# Tuning a minibinder against exodeoxyribonuclease III

The target was exodeoxyribonuclease III from Amphiprion ocellaris.

Target sequence: IQTLSRRSKTLAENKILKQLHNMADMLKILSWNVKGANETVKRKKLLLYLKQKKVDICFLQETHLCDEESNKLQRDWLGRVFYSSTSSKQRGVSILTRKNLNIKVHKQYSDKDGRWVAIDVDLFGVRYSLINIYAPNTDSPEFFIDICNIAKQMGNLYVIIGG

Starting binder: MKIILFFGYGYRKGGELINNYFVEFDVDDEKKPYTVEEIADIIMKEYKKSKKLKKKYKKENKNKDDDEDDFQLEIDFKPPKKKN

Here is the predicted structure of the unmutated complex.
């Protein structure tokens, strides 16, 4: 592992660059098990909270939204919504990205049971797999093997898994 | 491949976020690469650990008004820069 290739800079340049990096380089990422987002007042409060906290990327679990209801989430959220849904009564996962985030989405993957959704993205010039999970309550590792296989299939150097 | 697990347990106390963290590890060590099964086991153990911590917090903090529906983990993550 090599970390010594950086060119030295003056003290004034380093101070200015550090300030700019601290203002521009940070991502605010939130993971939140909401235990239901179908009720309109709760859903609007959730989304307002994300806006007020200036969240860039949010992983939601237990949305309890079917596909049609997940489209309502997209209507209420000005950024983008990626999801896996099953029914209005159980499970459901979503990844939300802020409007105007410097992100390019190449591809989306998901299961059909509302337990995981993944997106392959460029974010600030670096390629990531972002994966949101809601694992079954078992001792068996099969779900997590599936998660590892999708991460390897996506082939990105950096993988973020929320849940 | 570097995996970053955002399963950590965080909660608010008086408006302040406590125990806000993530776990990261590299699975492509040239000398001893991990198998899929080994990677999955690490992820599963961290996931279960985070759920146990959440349950422990709920037991210790029953007096909270708006409790576990607002459980959330928040991090300020600095992405790595492109190599020049």
């Amino acid at each position: 592992i090599q970390t010594l290739s950086r060119r030295s800079k003056t003290l004034a340049e380093n101070k200015i660059l550090k300030q700019l990096h601290n203002m521009a380089d940070m991502l605010k990422i939130l993971s939140w098990n909401v235990k239901g987002a179908n009720e309109t007042v709760k859903r609007k409060k959730l989304l307002l909270y994300l806006k007020q906290k200036k969240v860039d990327i949010c992983f939601l679990q237990e949305t309890h939204l079917c596909d049609e209801e997940s489209n309502k989430l997209q209507r209420d959220w000005l950024g983008r919504v990626f999801y896996s849904s099953t029914s209005s009564k159980q499970r459901g996962v979503s990844i939300l990205t802020r409007k105007n985030l410097n992100i390019k989405v190449h591809k989306q993957y998901s299961d059909k049971d509302g337990r995981w959704v993944a997106i392959d993205v460029d974010l600030f010039g670096v390629r990531y797999s972002l994966i949101n999970i809601y694992a079954p309550n078992t001792d068996s590792p099969e779900f997590f093997i599936d998660i590892c296989n999708i991460a390897k299939q996506m082939g990105n150097l950096y993988v973020i898994i929320g849940g | 491949m570097k995996i970053i697990l955002f399963f950590g347990y965080g909660y608010r106390k008086g408006g302040e976020l406590i125990n806000n963290y993530f776990v990261e590890f590299d699975v492509d060590d040239e000398k001893k690469p991990y198998t899929v099964e080994e990677i999955a086991d690490i992820i599963m153990k961290e996931y279960k650990k985070s759920k146990k911590l959440k349950k422990k917090y709920k037991k210790e903090n029953k007096n909270k008004d708006d409790d576990e529906d607002d459980f959330q983990l928040e991090i300020d993550f600095k992405p790595p820069k492109k190599k020049n």

All structures and effects on binding described here were predicted by computer, not measured in a laboratory.

## The binder's helix and loops

In comparison to the starting design, the first baseline, the binder carrying V36M+F71D+K82Y showed about the same predicted affinity. On the helix, M36 added the target's C148 to an existing contact with K152. In a loop, D71 gained a backbone hydrogen bond to the target's N33 and a salt bridge to its K35, while binder position 82 stayed peripheral. The extra contacts brought no net benefit, and the swaps were dropped.

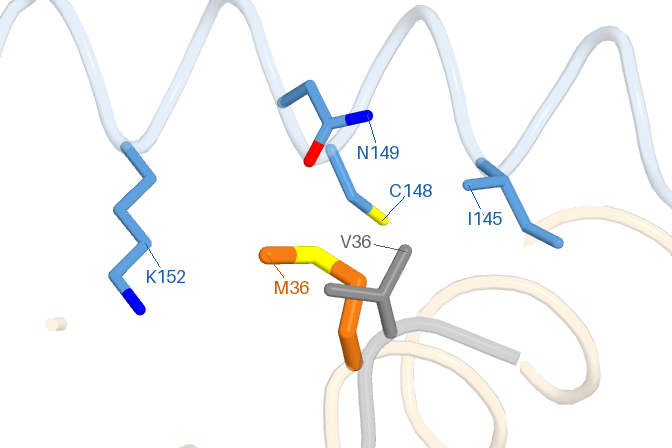
V36M near target I145, C148, N149 and K152, with the old side chain gray, the new one orange and target residues blue. These views use one predicted model apiece and draw its polar contacts as dashes; only those that persist from model to model count as bonds in the text.

When the binder took on F7Y+Y47L+F71P, its predicted engagement was severely impaired. Y7 lost F7's contacts with target I161 and G162. Y47 had rested against target I133, A135 and F144 and hydrogen-bonded to A135's backbone, but leucine, shorter and without a hydroxyl, kept only F144. P71 settled against target L30, W32 and Y49. The losses around target I133 plausibly did the damage, though no swap was isolated.

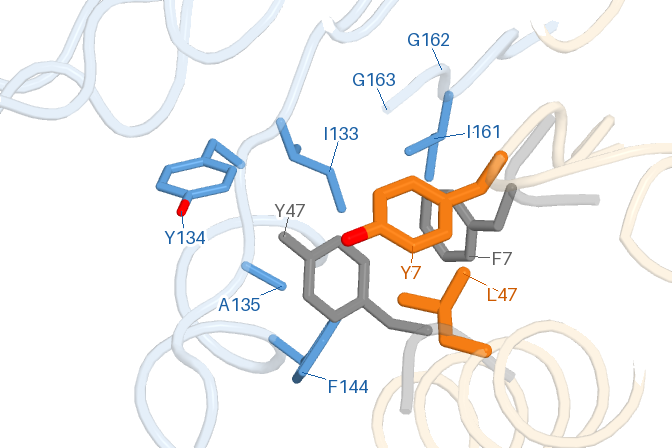
F7Y+Y47L beside target I133, A135, F144 and I161.

Through F71N alone the binder was modified, and its computed affinity held steady. Phenylalanine had only grazed target S31, W32 and N33, whereas asparagine sat against N33. This loop apparently had little need for an aromatic ring, but the baseline stood.

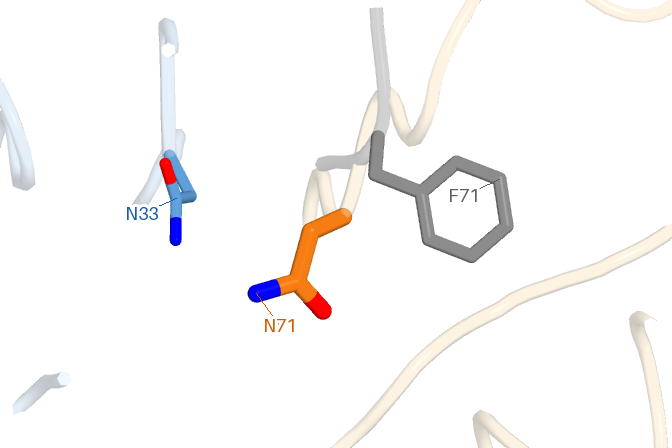
F71N next to target N33.

## Around the binder's C-terminal strand

The swap E74I left predicted binding essentially unchanged and was not kept. Isoleucine gave up the salt bridge to target K28 but still touched that residue and added its neighbor L30. Nonpolar contact may have compensated for the lost charge pair.

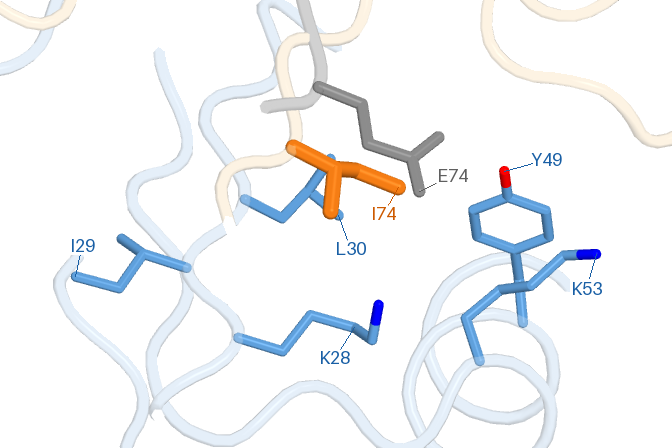
E74I with target K28, L30, Y49 and K53.

Compared with the baseline, the candidate carrying P79I showed no real change in modelled affinity. Isoleucine kept proline's contacts with target L27 and F124 and reached Y128, while the binder's F77 lost its side-chain contact with L27. Either nonpolar residue seemed to suit this patch, and proline stayed.

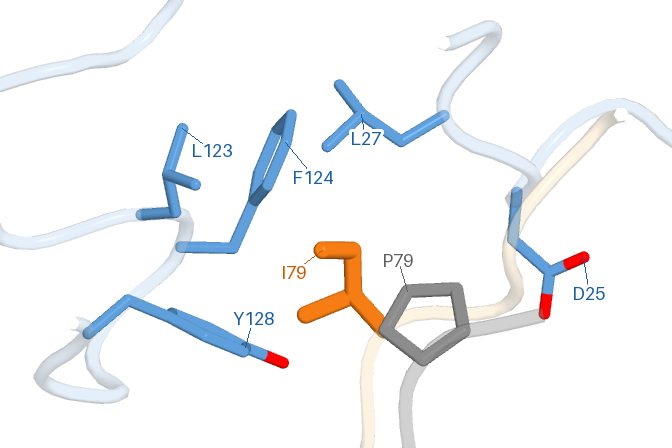
P79I among target L27, F124 and Y128.

Once the binder took on F7E+M44A+L73F, its expected engagement was impaired. Glutamate held none of F7's contacts with target I133, I161, G162 and G163. A44 kept target F144 but lost P141, and F73 preserved the backbone bond to target S31. A charge facing a nonpolar surface is the likeliest explanation, although the other swaps could have contributed.

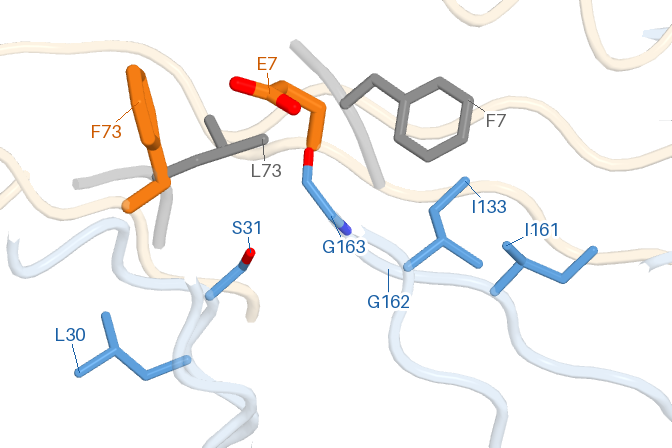
L73F+F7E with target L30, S31, I133 and I161.

With L73W as the only modification, predicted affinity held steady. Tryptophan made the same backbone hydrogen bond to target S31 as leucine, suggesting that this position worked mainly through its main chain. Leucine was retained.

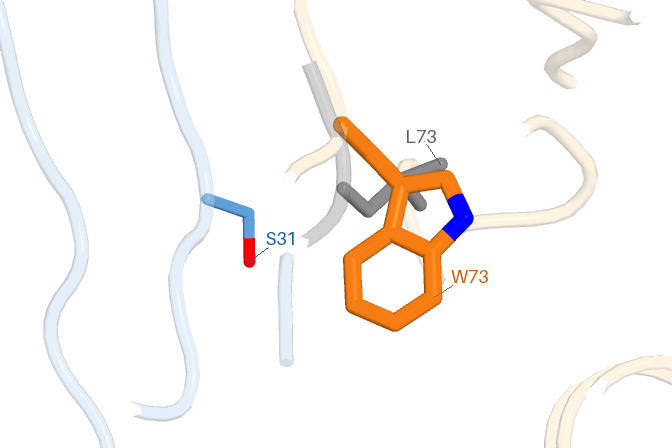
L73W beside target S31.

## Around the target's strands

A single change, G8P, improved predicted binding and became the new baseline. Glycine had made no lasting contact, and proline only brushed target S31 and G163. Nearby, the binder's F6 traded side-chain contacts with target L30 and S31 for one with I160, and its backbone hydrogen-bonded to S31. Proline restricts a backbone that glycine leaves flexible, so it may have steadied the loop in a useful shape.

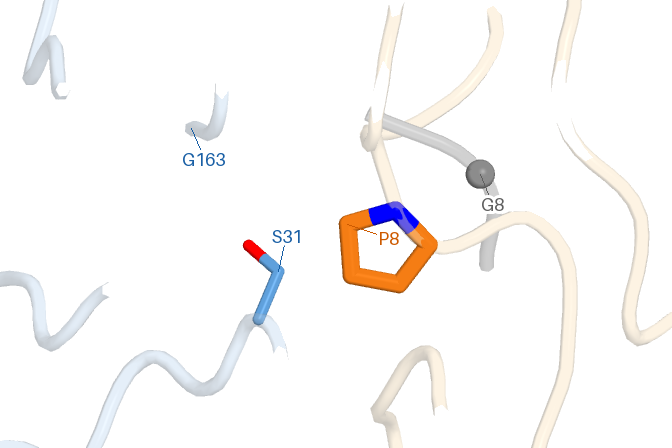
G8P near target S31 and G163.

Against this new baseline, the binder carrying E74I again showed about the same computed affinity. Isoleucine lay against target K28, L30 and K53, without the salt bridge to K28. That charge pair looked dispensable, but replacing it earned nothing, so glutamate remained.

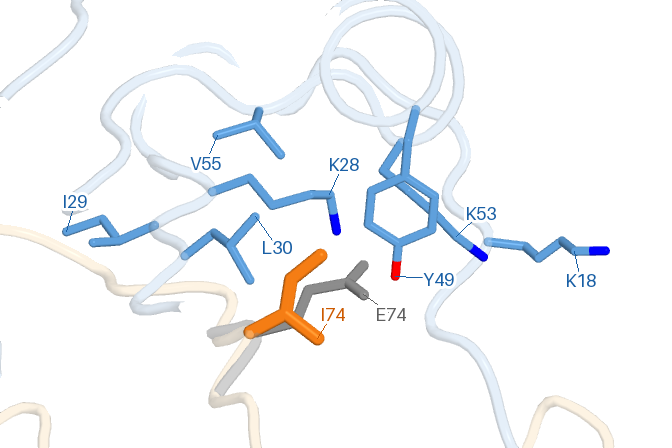
E74I amid target K18, K28, L30 and K53.

When the binder took on F71N+E74I+F77I, its modelled engagement weakened. The pose shifted, leaving N71 with only glancing contacts and I74 against target L17, K18, M26 and K28. I77 touched target L27, F124 and Y128 but lost F77's contacts with I29 and I160 and its backbone bond to L27. Since F71N and E74I had each been neutral alone, F77I was the main suspect, though a combined effect was possible.

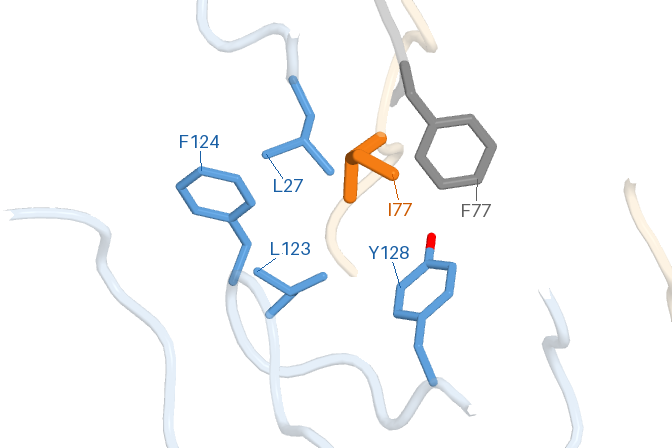
F77I near target L27, F124 and Y128, with the old binder laid onto the new pose.

The binder was modified through F7Y+Y47Q+L73M, and its predicted affinity fell steeply. Y7 and Q47 merely skimmed the target surface around I133, where the original rings had sat snugly, and the hydrogen bond to target A135 disappeared. M73 kept the backbone bond to target S31. Changing binder positions 7 and 47 together had again accompanied a large loss, although their shares could not be separated.

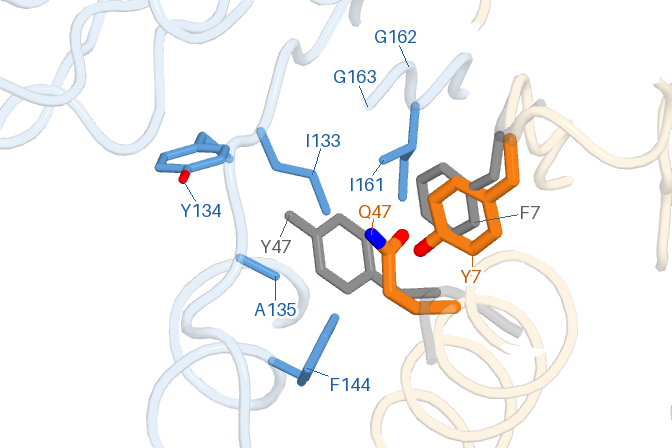
Y47Q+F7Y facing target I133, A135, F144 and I161.

The change K82Q made no appreciable difference to expected binding and was set aside. Lysine had touched target G125, while glutamine brushed G125 and V126. This position near the binder's tail appeared to contribute little.

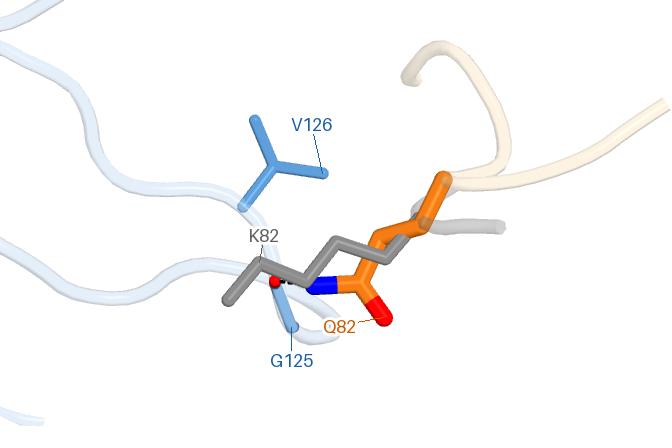
K82Q beside target G125 and V126.

## The binder's N-terminal strands and loops

In comparison to the baseline, the candidate carrying I18Y+F22Y+M44A showed a predicted gain in affinity, and all three swaps were carried forward. Where F22 had touched target K9, Y22 lay against R7 and paired with its backbone. The binder's E24 likewise paired with target S5, and its D67 gained a salt bridge to target K45. Position 18 made no steady contact before or after, and A44 kept target F144 while losing P141. Strand pairing with the target's N-terminal segment may explain the gain, but no single swap can take the credit.

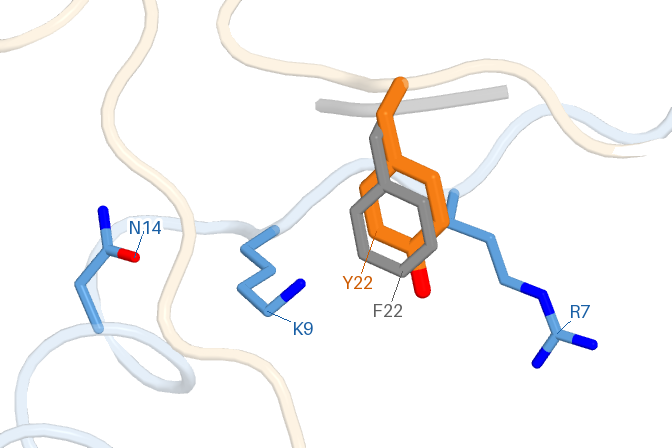
F22Y with target R7, K9 and N14.

When this baseline took on F6V+V36I+F77I, its computed engagement was impaired. V6 kept its backbone bonds but lost target I29 and I160. I77 also stayed backbone-paired but lost target Y128 and I160, while I36 exchanged target I145 and K152 for C148. The smaller side chains at 6 and 77 probably underfilled the hydrophobic surface that the rings had shared.

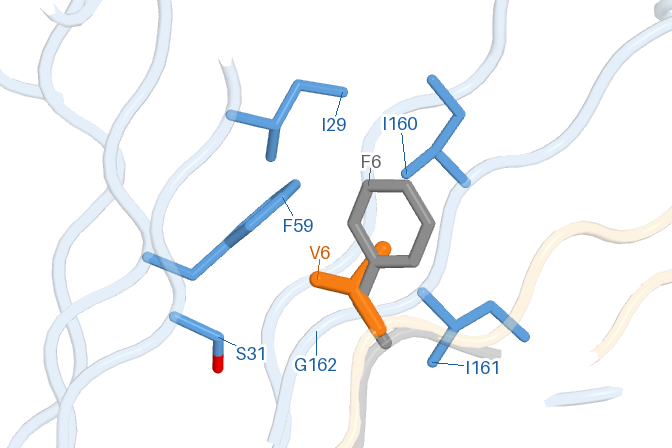
F6V among target I29, S31, F59 and I160.

The swap Y9R brought a decline in predicted binding. Tyrosine had no stable contact with the target, whereas arginine came close to the target's R6. Repulsion between the positive charges is a plausible cause, though the binder's D67 also lost its salt bridge to target K45.

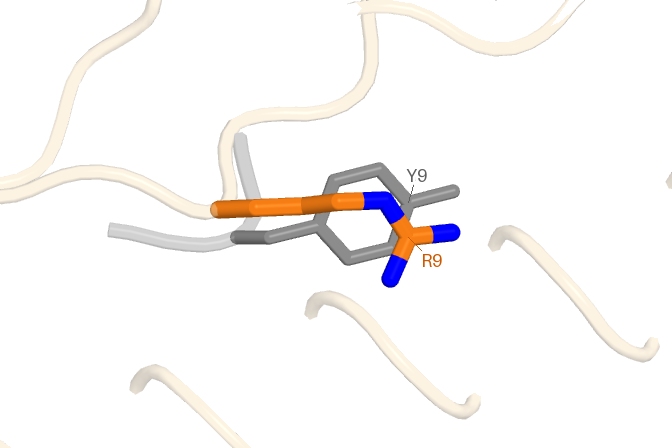
Y9R, with no target residue close enough to be drawn.

## The whole interface

The best design carried G8P+I18Y+F22Y+M44A and was predicted to bind far better than the start.

Final binder: MKIILFFPYGYRKGGELYNNYYVEFDVDDEKKPYTVEEIADIIAKEYKKSKKLKKKYKKENKNKDDDEDDFQLEIDFKPPKKKN

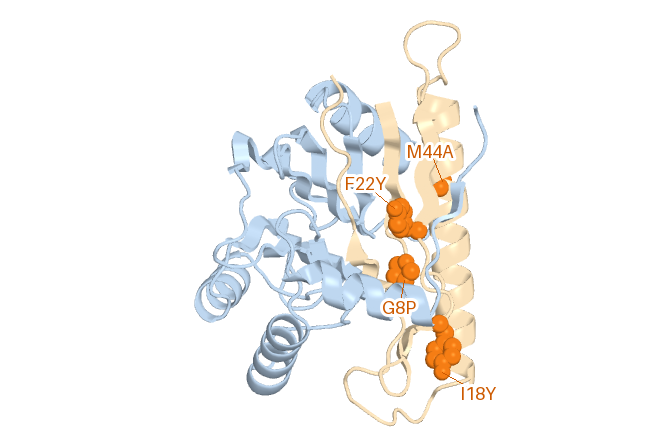
The final complex, with the target pale blue, the binder pale orange and side chains that differ from the start as orange spheres.

The predictions favored a binder that paired backbones with the target: residues 2 to 6 along target L157 to G163, residues 73 to 77 along target L27 to S31, and residues 22 and 24 with target R7 and S5. Aromatic side chains covered the nearby nonpolar surfaces, with binder F6 and F77 on target I29 and I160, F7 on target I133 and I161, and Y47 on target I133 and F144 while hydrogen-bonding to A135. Proline was preferred to glycine at binder position 8, and Y18, Y22 and A44 were favored as a set.

Binder positions 71, 73, 74, 79 and 82 tolerated the single swaps tried, without gain. The predictions argued against arginine at 9 and, on the evidence of combined swaps only, against shrinking F6 or F77, making F7 more polar, or giving up the ring and hydroxyl of Y47.